The target was a bacterial Mth938-like domain-containing protein, and the binder a 78-residue helical minibinder.

Target sequence: MERSPRIESVSWGRMEVEGLPAGKDFKLYPGGGREWDWNETGTRHDPGIQPADVQELLDRGATTVVLSKGMEGRLRVDPATLELLRQRDVTVHEAETTEAVRIYNELANNEPADAEPANAAPANSGSGGPRAAKPERVGGLFHSTC

Starting binder: MLLSDMSPENLEGLKQYLKEEFGMTDEEVNAFIRYYDRKIREALEAGDYEYYYLKFDNQDPDDIIREFLRELRRRRGQ

Computed backbone of the complex, before any changes:
Amino acid sequence: MERSPRIESVSWGRMEVEGLPAGKDFKLYPGGGREWDWNETGTRHDPGIQPADVQELLDRGATTVVLSKGMEGRLRVDPATLELLRQRDVTVHEAETTEAVRIYNELANNEPADAEPANAAPANSGSGGPRAAKPERVGGLFHSTC
Amino acid sequence: MLLSDMSPENLEGLKQYLKEEFGMTDEEVNAFIRYYDRKIREALEAGDYEYYYLKFDNQDPDDIIREFLRELRRRRGQ
């Protein structure tokens, strides 16, 4: 079971991510991450993050995604992207980049232990009591400039 | 948005980024900020603000920076 990398620091135009070279923009997901190049899908500030930008996160098993909107909050999220995530029952957090990093790291730190997330104990899922949360597998898109 | 209207912390971060990543001098940094803000003001004055803003300011900022430097250094013969 692969865990999502932690973000070690963020400043304008620079992110340091566990196990990756420093860079400006990242896709992060269970098991790793890479530099995010907007030209791969043609992403622009408006209409913003596209379904194609999040597909890799979903393919890698993310059940929660964090979408950073840039250091000044100017990056939009295309409504089609939100609809795709809703259809896939994926929890979405949107925030400007500094807050997005904080949210992402909190979620990544609460992932199940690296070895095995499940135990043999019966789960009380689907009952009228508190719902058992599915394991958080966090991905994110990060944009550390405007 | 005008770069000159960024928070002080973000504006200082931008200036440092331009120097470190693109090798800009202080003069070039200041010139870039003026260039960027002029482009936004020109879009507003053109009367089709959403079109001009969405074309220019909608790009990856690094592409705008590279084009500015290419043009600036071409004019200087460098």
């Amino acid at each position: 079971m692969e865990r999502s990398p932690r973000i070690e620091s963020v400043s304008w135009g620079r992110m340091e991510v566990e196990g990756l070279p420093a860079g400006k923009d990242f896709k992060l997901y269970p098991g790793g991450g890479r530099e995010w190049d907007w030209n791969e899908t043609g992403t622009r500030h408006d209409p913003g993050i596209q379904p194609a930008d999040v597909q890799e996160l979903l393919d890698r098993g993310a059940t929660t995604v964090v979408l950073s909107k840039g250091m000044e909050g100017r990056l939009r999220v295309d409504p089609a992207t939100l609809e795709l995530l809703r259809q896939r029952d994926v929890t979405v957090h949107e925030a400007e980049t500094t807050e997005a990093v904080r949210i992402y790291n909190e979620l990544a730190n609460n992932e199940p232990a690296d070895a095995e997330p499940a135990n043999a104990a019966p789960a009380n899922s689907g009952s009228g009591g508190p719902r058992a949360a599915k394991p958080e597998r966090v991905g994110g898109l990060f944009h550390s400039t405007c | 948005m005008l770069l000159s209207d960024m928070s002080p912390e973000n504006l200082e971060g931008l200036k440092q980024y331009l120097k470190e990543e693109f090798g800009m001098t202080d003069e070039e940094v200041n010139a870039f900020i003026r260039y960027y803000d002029r482009k936004i003001r020109e879009a507003l004055e053109a009367g089709d603000y959403e079109y001009y803003y969405l074309k220019f300011d909608n790009q990856d900022p690094d592409d705008i920076i590279r084009e500015f430097l290419r043009e600036l250094r071409r004019r200087r013969g460098q």

The site on the target consisted mostly of loops, which presented aromatic Trp12, the Arg44–His45–Asp46 stretch, and charged Glu72 and Arg74, with Lys24 and the C-terminal Thr145 and Cys146 nearby. All structures were models, and every effect on binding was predicted from them rather than measured. Each design was made from, and compared with, the best binder so far, called the template.

## Design 1: p.Asp57Asn

When p.Asp57Asn was introduced, the predicted verdict for binding was no change. Asp57, in the binder's third helix, had formed a salt bridge and a backbone hydrogen bond with target Arg74. Neutral asparagine only grazed target His45 and Arg74, and binder Met1 lost its packing against that arginine. The salt bridge therefore seemed dispensable. The starting binder remained the template.

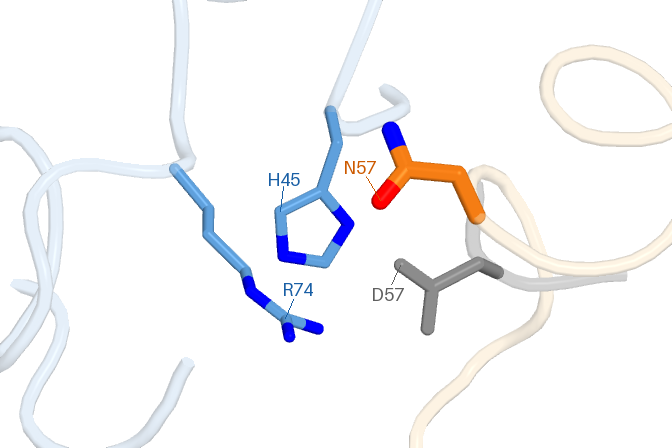
Close-up of p.Asp57Asn, with the old side chain in gray, the new one in orange, and target His45 and Arg74 in blue. Here and below, any dashes link polar atoms that lie close in one sampled model; some don't hold up in repeat predictions, and the text doesn't count them.

## Design 2: p.Met6Gln + p.Tyr17Met

The predicted effect of p.Met6Gln + p.Tyr17Met was much weaker binding. Binder Met6, in the opening loop, had rested against target Trp12 and Glu72, and Tyr17, in the first helix, against target Trp12 and Gly13. The variant could not be placed reliably. Poorer hydrophobic cover for the tryptophan was a plausible cause, though neither mutation was tested alone.

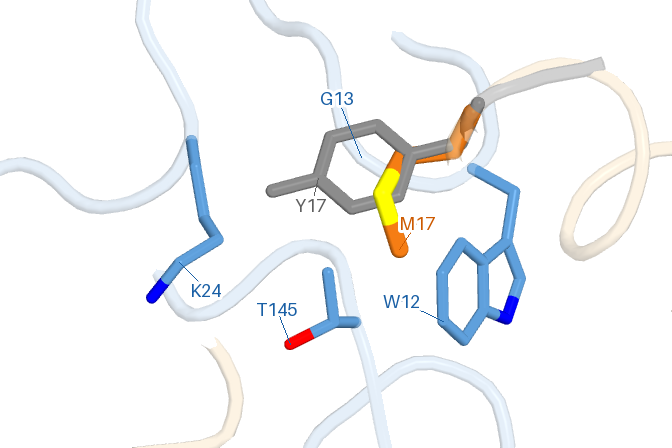
The p.Tyr17Met mutation, overlaid on the template's pose, with target Trp12, Gly13, Lys24 and Thr145.

## Design 3: p.Asp57Tyr + p.Asn58Gly

In modelled binding, p.Asp57Tyr + p.Asn58Gly made the binder inferior to the template. Besides replacing the aspartate paired with target Arg74, it removed third-helix Asn58, which had lain along target Arg44, His45 and Asp46 and hydrogen-bonded to that loop's backbone. No trustworthy pose emerged. Flexible glycine may have loosened this attachment, or the bulky tyrosine may have fitted poorly.

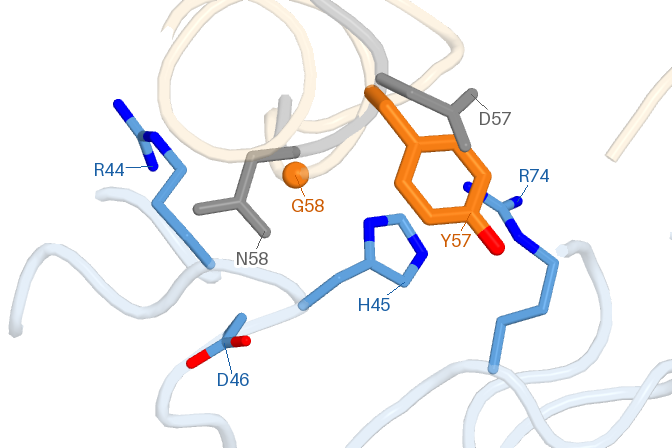
The p.Asp57Tyr + p.Asn58Gly variant, overlaid on the template's pose, with target Arg44, His45, Asp46 and Arg74.

## Design 4: p.Met6Ala + p.Gly13Trp

Following p.Met6Ala + p.Gly13Trp, the complex was predicted to be far less stable. Alanine shortened the binder side chain that had covered target Trp12 and Glu72, while tryptophan added bulk where binder Gly13, in the first helix, had just brushed target Trp12. Without a dependable pose, lost packing and crowding both remained possible explanations.

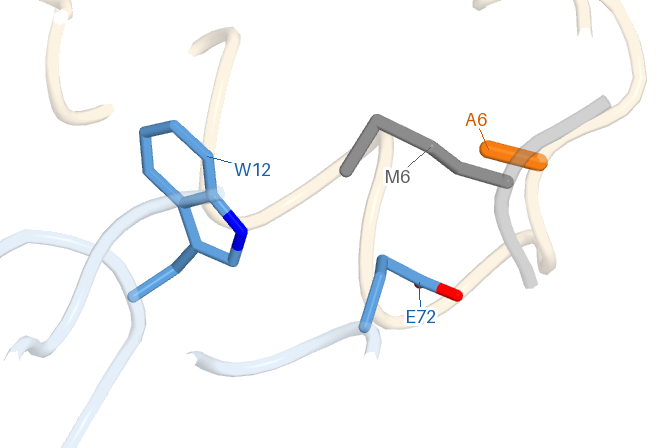
The p.Met6Ala mutation, overlaid on the template's pose, with target Trp12 and Glu72.

## Design 5: p.Asn58Gln

Binding was computed for p.Asn58Gln, which neither helped nor hurt. The longer amide still hydrogen-bonded to the backbone of target His45 and Asp46, but gave up asparagine's main-chain bonds and its packing against target Arg44 and His45. New contacts, from binder Tyr53 to target Asp46 and binder Asn10 to target Met71, may have compensated. The template kept asparagine.

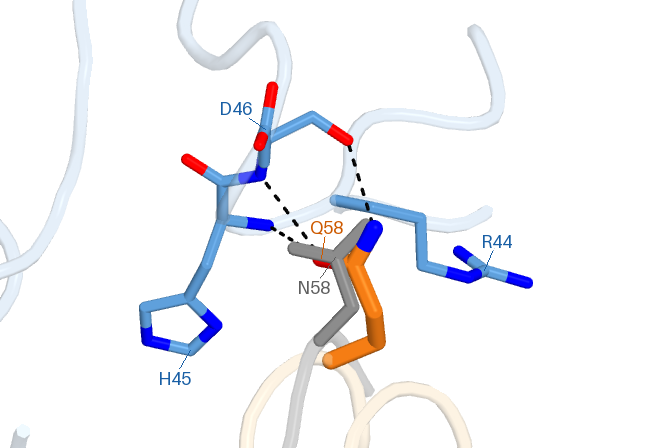
Close-up of p.Asn58Gln with target Arg44, His45 and Asp46.

## Design 6: p.Glu45Ala + p.Asp63Tyr

With p.Glu45Ala + p.Asp63Tyr introduced, the predicted verdict was improved binding, and this design became the template. Neither binder position, in the second and fourth helices respectively, touched the target consistently before or after, although binder Asp60 gained packing against target Trp38. Direct contacts thus explained little, and the credit could not be divided.

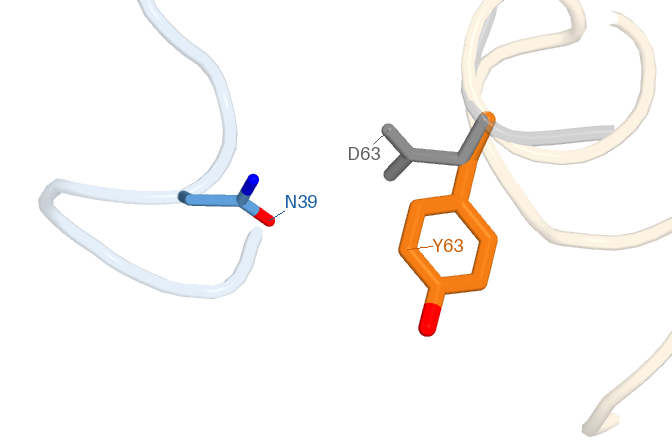
Close-up of p.Asp63Tyr with target Asn39.

## Design 7: p.Asp57Leu + p.Pro61Tyr

The expected effect of p.Asp57Leu + p.Pro61Tyr was neither stronger nor weaker binding. Leucine gave up the aspartate's bonds to target Arg74 and merely skimmed His45. In the binder's fourth helix, Tyr61 kept proline's contact with target Cys146 and also reached Trp12, while binder Gln59 gained hydrogen bonds to target Arg44 and His45. Gains and losses may have cancelled, and neither mutation was kept.

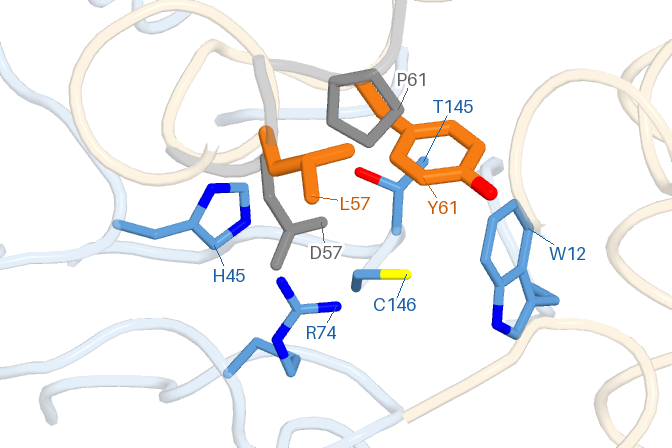
Close-up of p.Asp57Leu + p.Pro61Tyr with target Trp12, His45, Arg74, Thr145 and Cys146.

## Design 8: p.Asp62Tyr

In predicted binding, p.Asp62Tyr made the binder superior to the template, and it was carried forward. Asp62, in the binder's fourth helix, had both packed against and formed a salt bridge with target Lys24. Tyrosine retained only the packing. Its ring plausibly suited the lysine's hydrocarbon stem, while binder Asp60 already offered a partner for the charged tip.

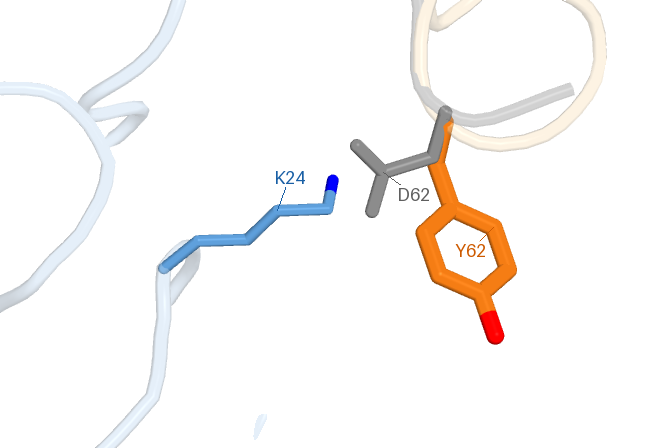
Close-up of p.Asp62Tyr with target Lys24.

## Design 9: p.Gln59Met

After p.Gln59Met, the modelled complex was much less stable. Gln59, in the loop between the binder's third and fourth helices, had lightly touched target Trp38, Arg44 and His45; methionine found no lasting contact. The binder shifted, separating its Tyr17, Asp60 and Tyr62 from target Thr145, Trp38 and Lys24, respectively. The polar glutamine may have helped to seat this loop.

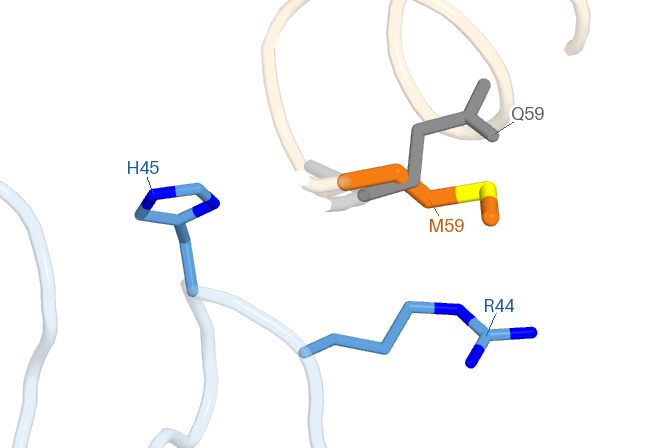
Close-up of p.Gln59Met with target Arg44 and His45.

## Design 10: p.Asp60Glu

Binding was modelled for p.Asp60Glu, which hurt it severely. In the same binder loop, glutamate preserved the salt bridge to target Lys24 and added hydrogen bonds to His143 and Thr145, but lost aspartate's packing against Trp38. Binder Tyr17 and Tyr62 also came away from target Thr145 and Lys24. With charge unchanged, the extra length was the likely problem.

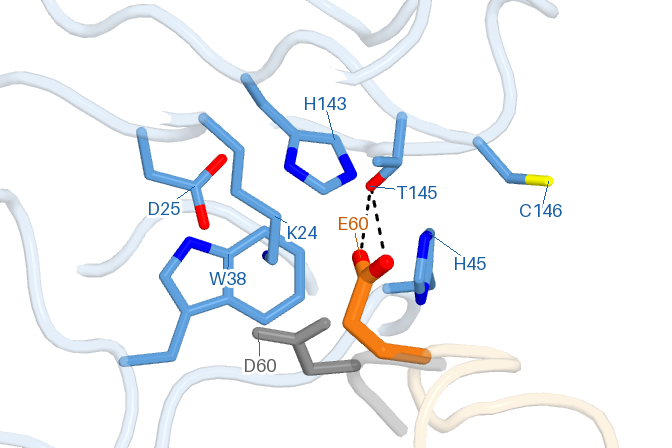
Close-up of p.Asp60Glu with target residues including Lys24, Trp38, His143 and Thr145.

## Design 11: p.Pro61Ile

Once p.Pro61Ile was introduced, the computed verdict for binding was improvement, giving a new template. Binder Pro61 had by now only glanced off target His45 and Thr145. Isoleucine settled against target Cys146, and binder Asn58 regained packing with target His45. The branched hydrophobic side chain probably filled the space beside the target's C-terminus better.

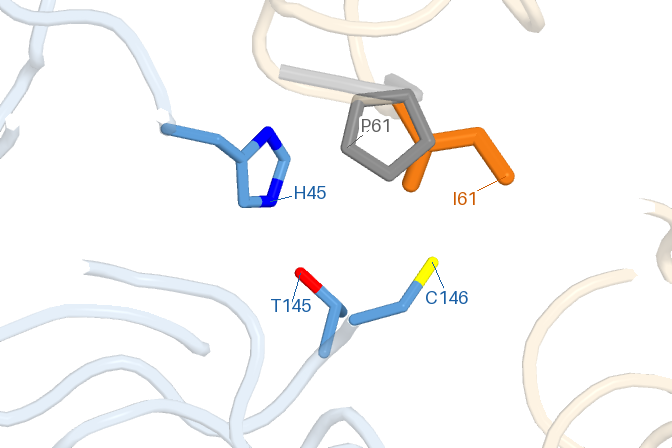
Close-up of p.Pro61Ile with target His45, Thr145 and Cys146.

## Design 12: p.Ile61Asn

The predicted effect of p.Ile61Asn was far weaker binding. Asparagine lost the contact with target Cys146, and the binder moved. Its Ser7 gained hydrogen bonds to target Glu72, but its Tyr17 left target Thr145 and its Asp57 released target Arg74. A small polar amide apparently could not replace isoleucine's nonpolar packing.

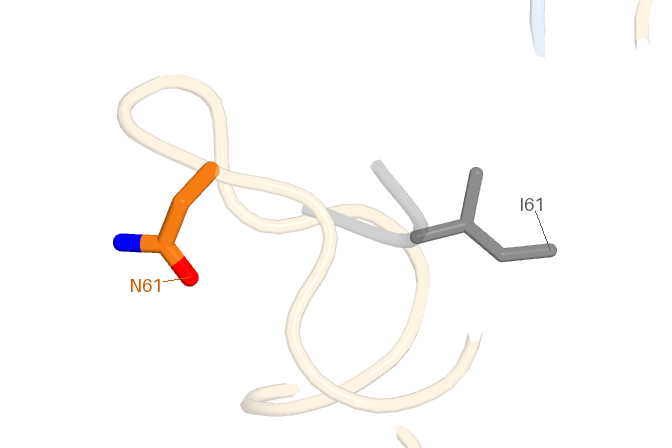
Close-up of p.Ile61Asn, with the template overlaid on the new pose and no target residue near enough to draw.

## Design 13: p.Glu21Tyr + p.Ile61Leu

In computed binding, p.Glu21Tyr + p.Ile61Leu left the binder far inferior to the template. First-helix Glu21 had formed a salt bridge with target Arg14, which tyrosine hardly reached. Binder Leu61 lay against target Trp12 instead of Cys146. The pose changed, detaching binder Asp57 from target Arg74 and binder Asn58 from target Arg44. Either the lost charge or the altered branching could have been responsible.

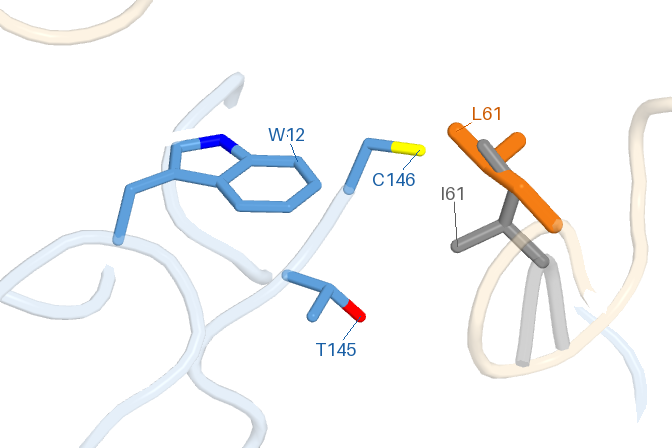
Close-up of p.Ile61Leu with target Trp12, Thr145 and Cys146.

## Design 14: p.Met1Gln

Following p.Met1Gln, the complex was expected to be much less stable. At the binder's N-terminus, glutamine packed against target Glu72 and Arg74 as methionine had, and even added a hydrogen bond to Glu72. The contacts did not explain the loss, although stripping water from an amide generally costs more than stripping it from methionine.

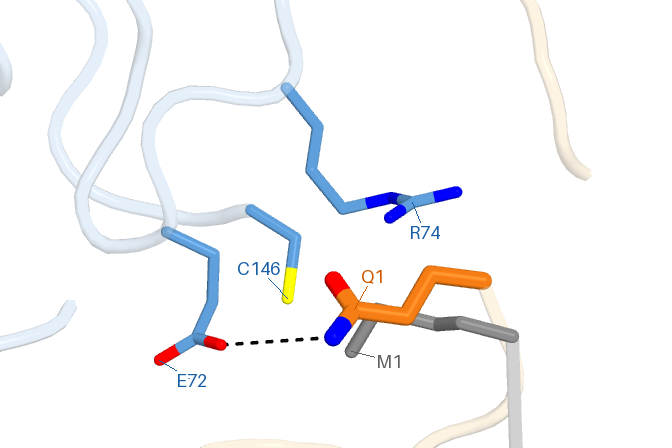
Close-up of p.Met1Gln with target Glu72, Arg74 and Cys146.

## Design 15: p.Ser7Lys

Binding was predicted for p.Ser7Lys, which made little difference and was not kept. Ser7, in the binder's opening loop, had no persistent target contact, and lysine only brushed target Glu72. Their opposite charges formed no salt bridge, perhaps because the lysine stayed mostly in solvent.

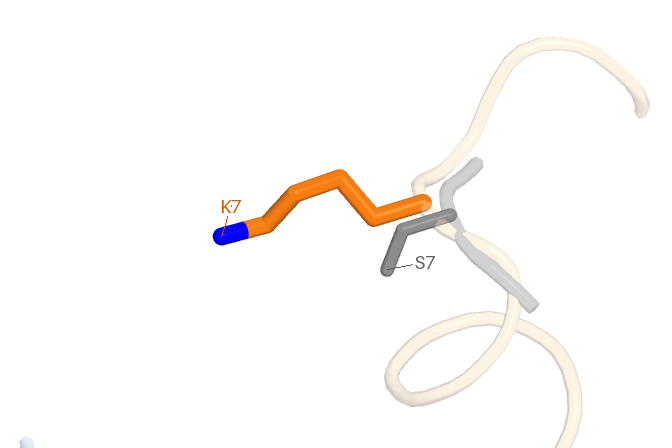
Close-up of p.Ser7Lys, with no target residue near enough to draw.

## Design 16: p.Asp57Leu + p.Asn58Thr

When p.Asp57Leu + p.Asn58Thr was introduced, the predicted verdict for binding was impairment. Binder Leu57 traded its bonds to target Arg74 for packing and a backbone hydrogen bond to His45. Binder Thr58 kept the main-chain bonds to target His45 but lost asparagine's side-chain bonds to that loop. Binder Met1 and Gln59 also lost packing. Since Leu57 had been tolerated in design 7, threonine was the likelier cause, though it was never isolated.

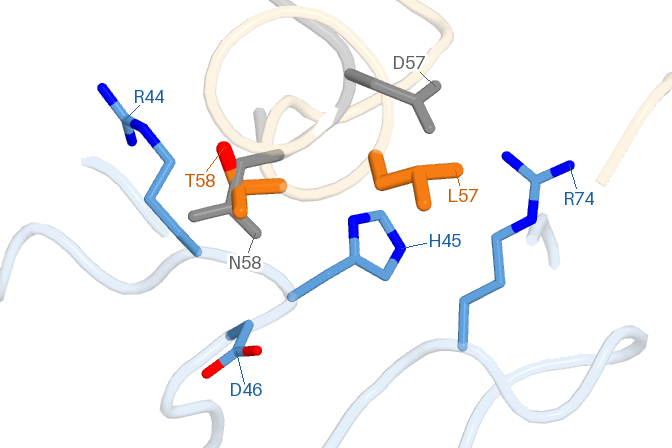
Close-up of p.Asp57Leu + p.Asn58Thr with target Arg44, His45, Asp46 and Arg74.

## Overall result

Design 11 was the best, with far better predicted binding than the start. It carried p.Glu45Ala + p.Pro61Ile + p.Asp62Tyr + p.Asp63Tyr. In its confidently modelled interface, binder Tyr63 hydrogen-bonded to target Asp37 and leaned against Asn39.

Final binder: MLLSDMSPENLEGLKQYLKEEFGMTDEEVNAFIRYYDRKIREALAAGDYEYYYLKFDNQDIYYIIREFLRELRRRRGQ

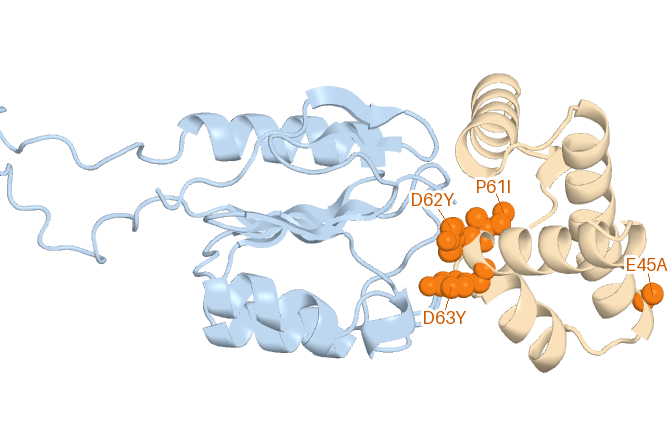
The final complex, with the target in pale blue, the binder in pale orange and the mutated side chains as orange spheres.

The predictions favored hydrophobic and aromatic side chains on the binder's fourth helix: Ile61 against target Cys146, Tyr62 along target Lys24 and, less certainly, Tyr63. Just before these, they favored an amide at binder position 58 for the backbone of target His45 and Asp46, glutamine at 59, and the short acid Asp60 beside target Lys24 and Trp38. They also supported keeping binder Met1 and, on evidence from paired mutations only, Met6 and Tyr17 around target Trp12 and Glu21 opposite target Arg14. Binder positions 7 and 57 were more permissive. The changes they disfavored were polar replacements at 1 and 61, methionine at 59, a longer acid at 60 and, probably, loss of the amide at 58.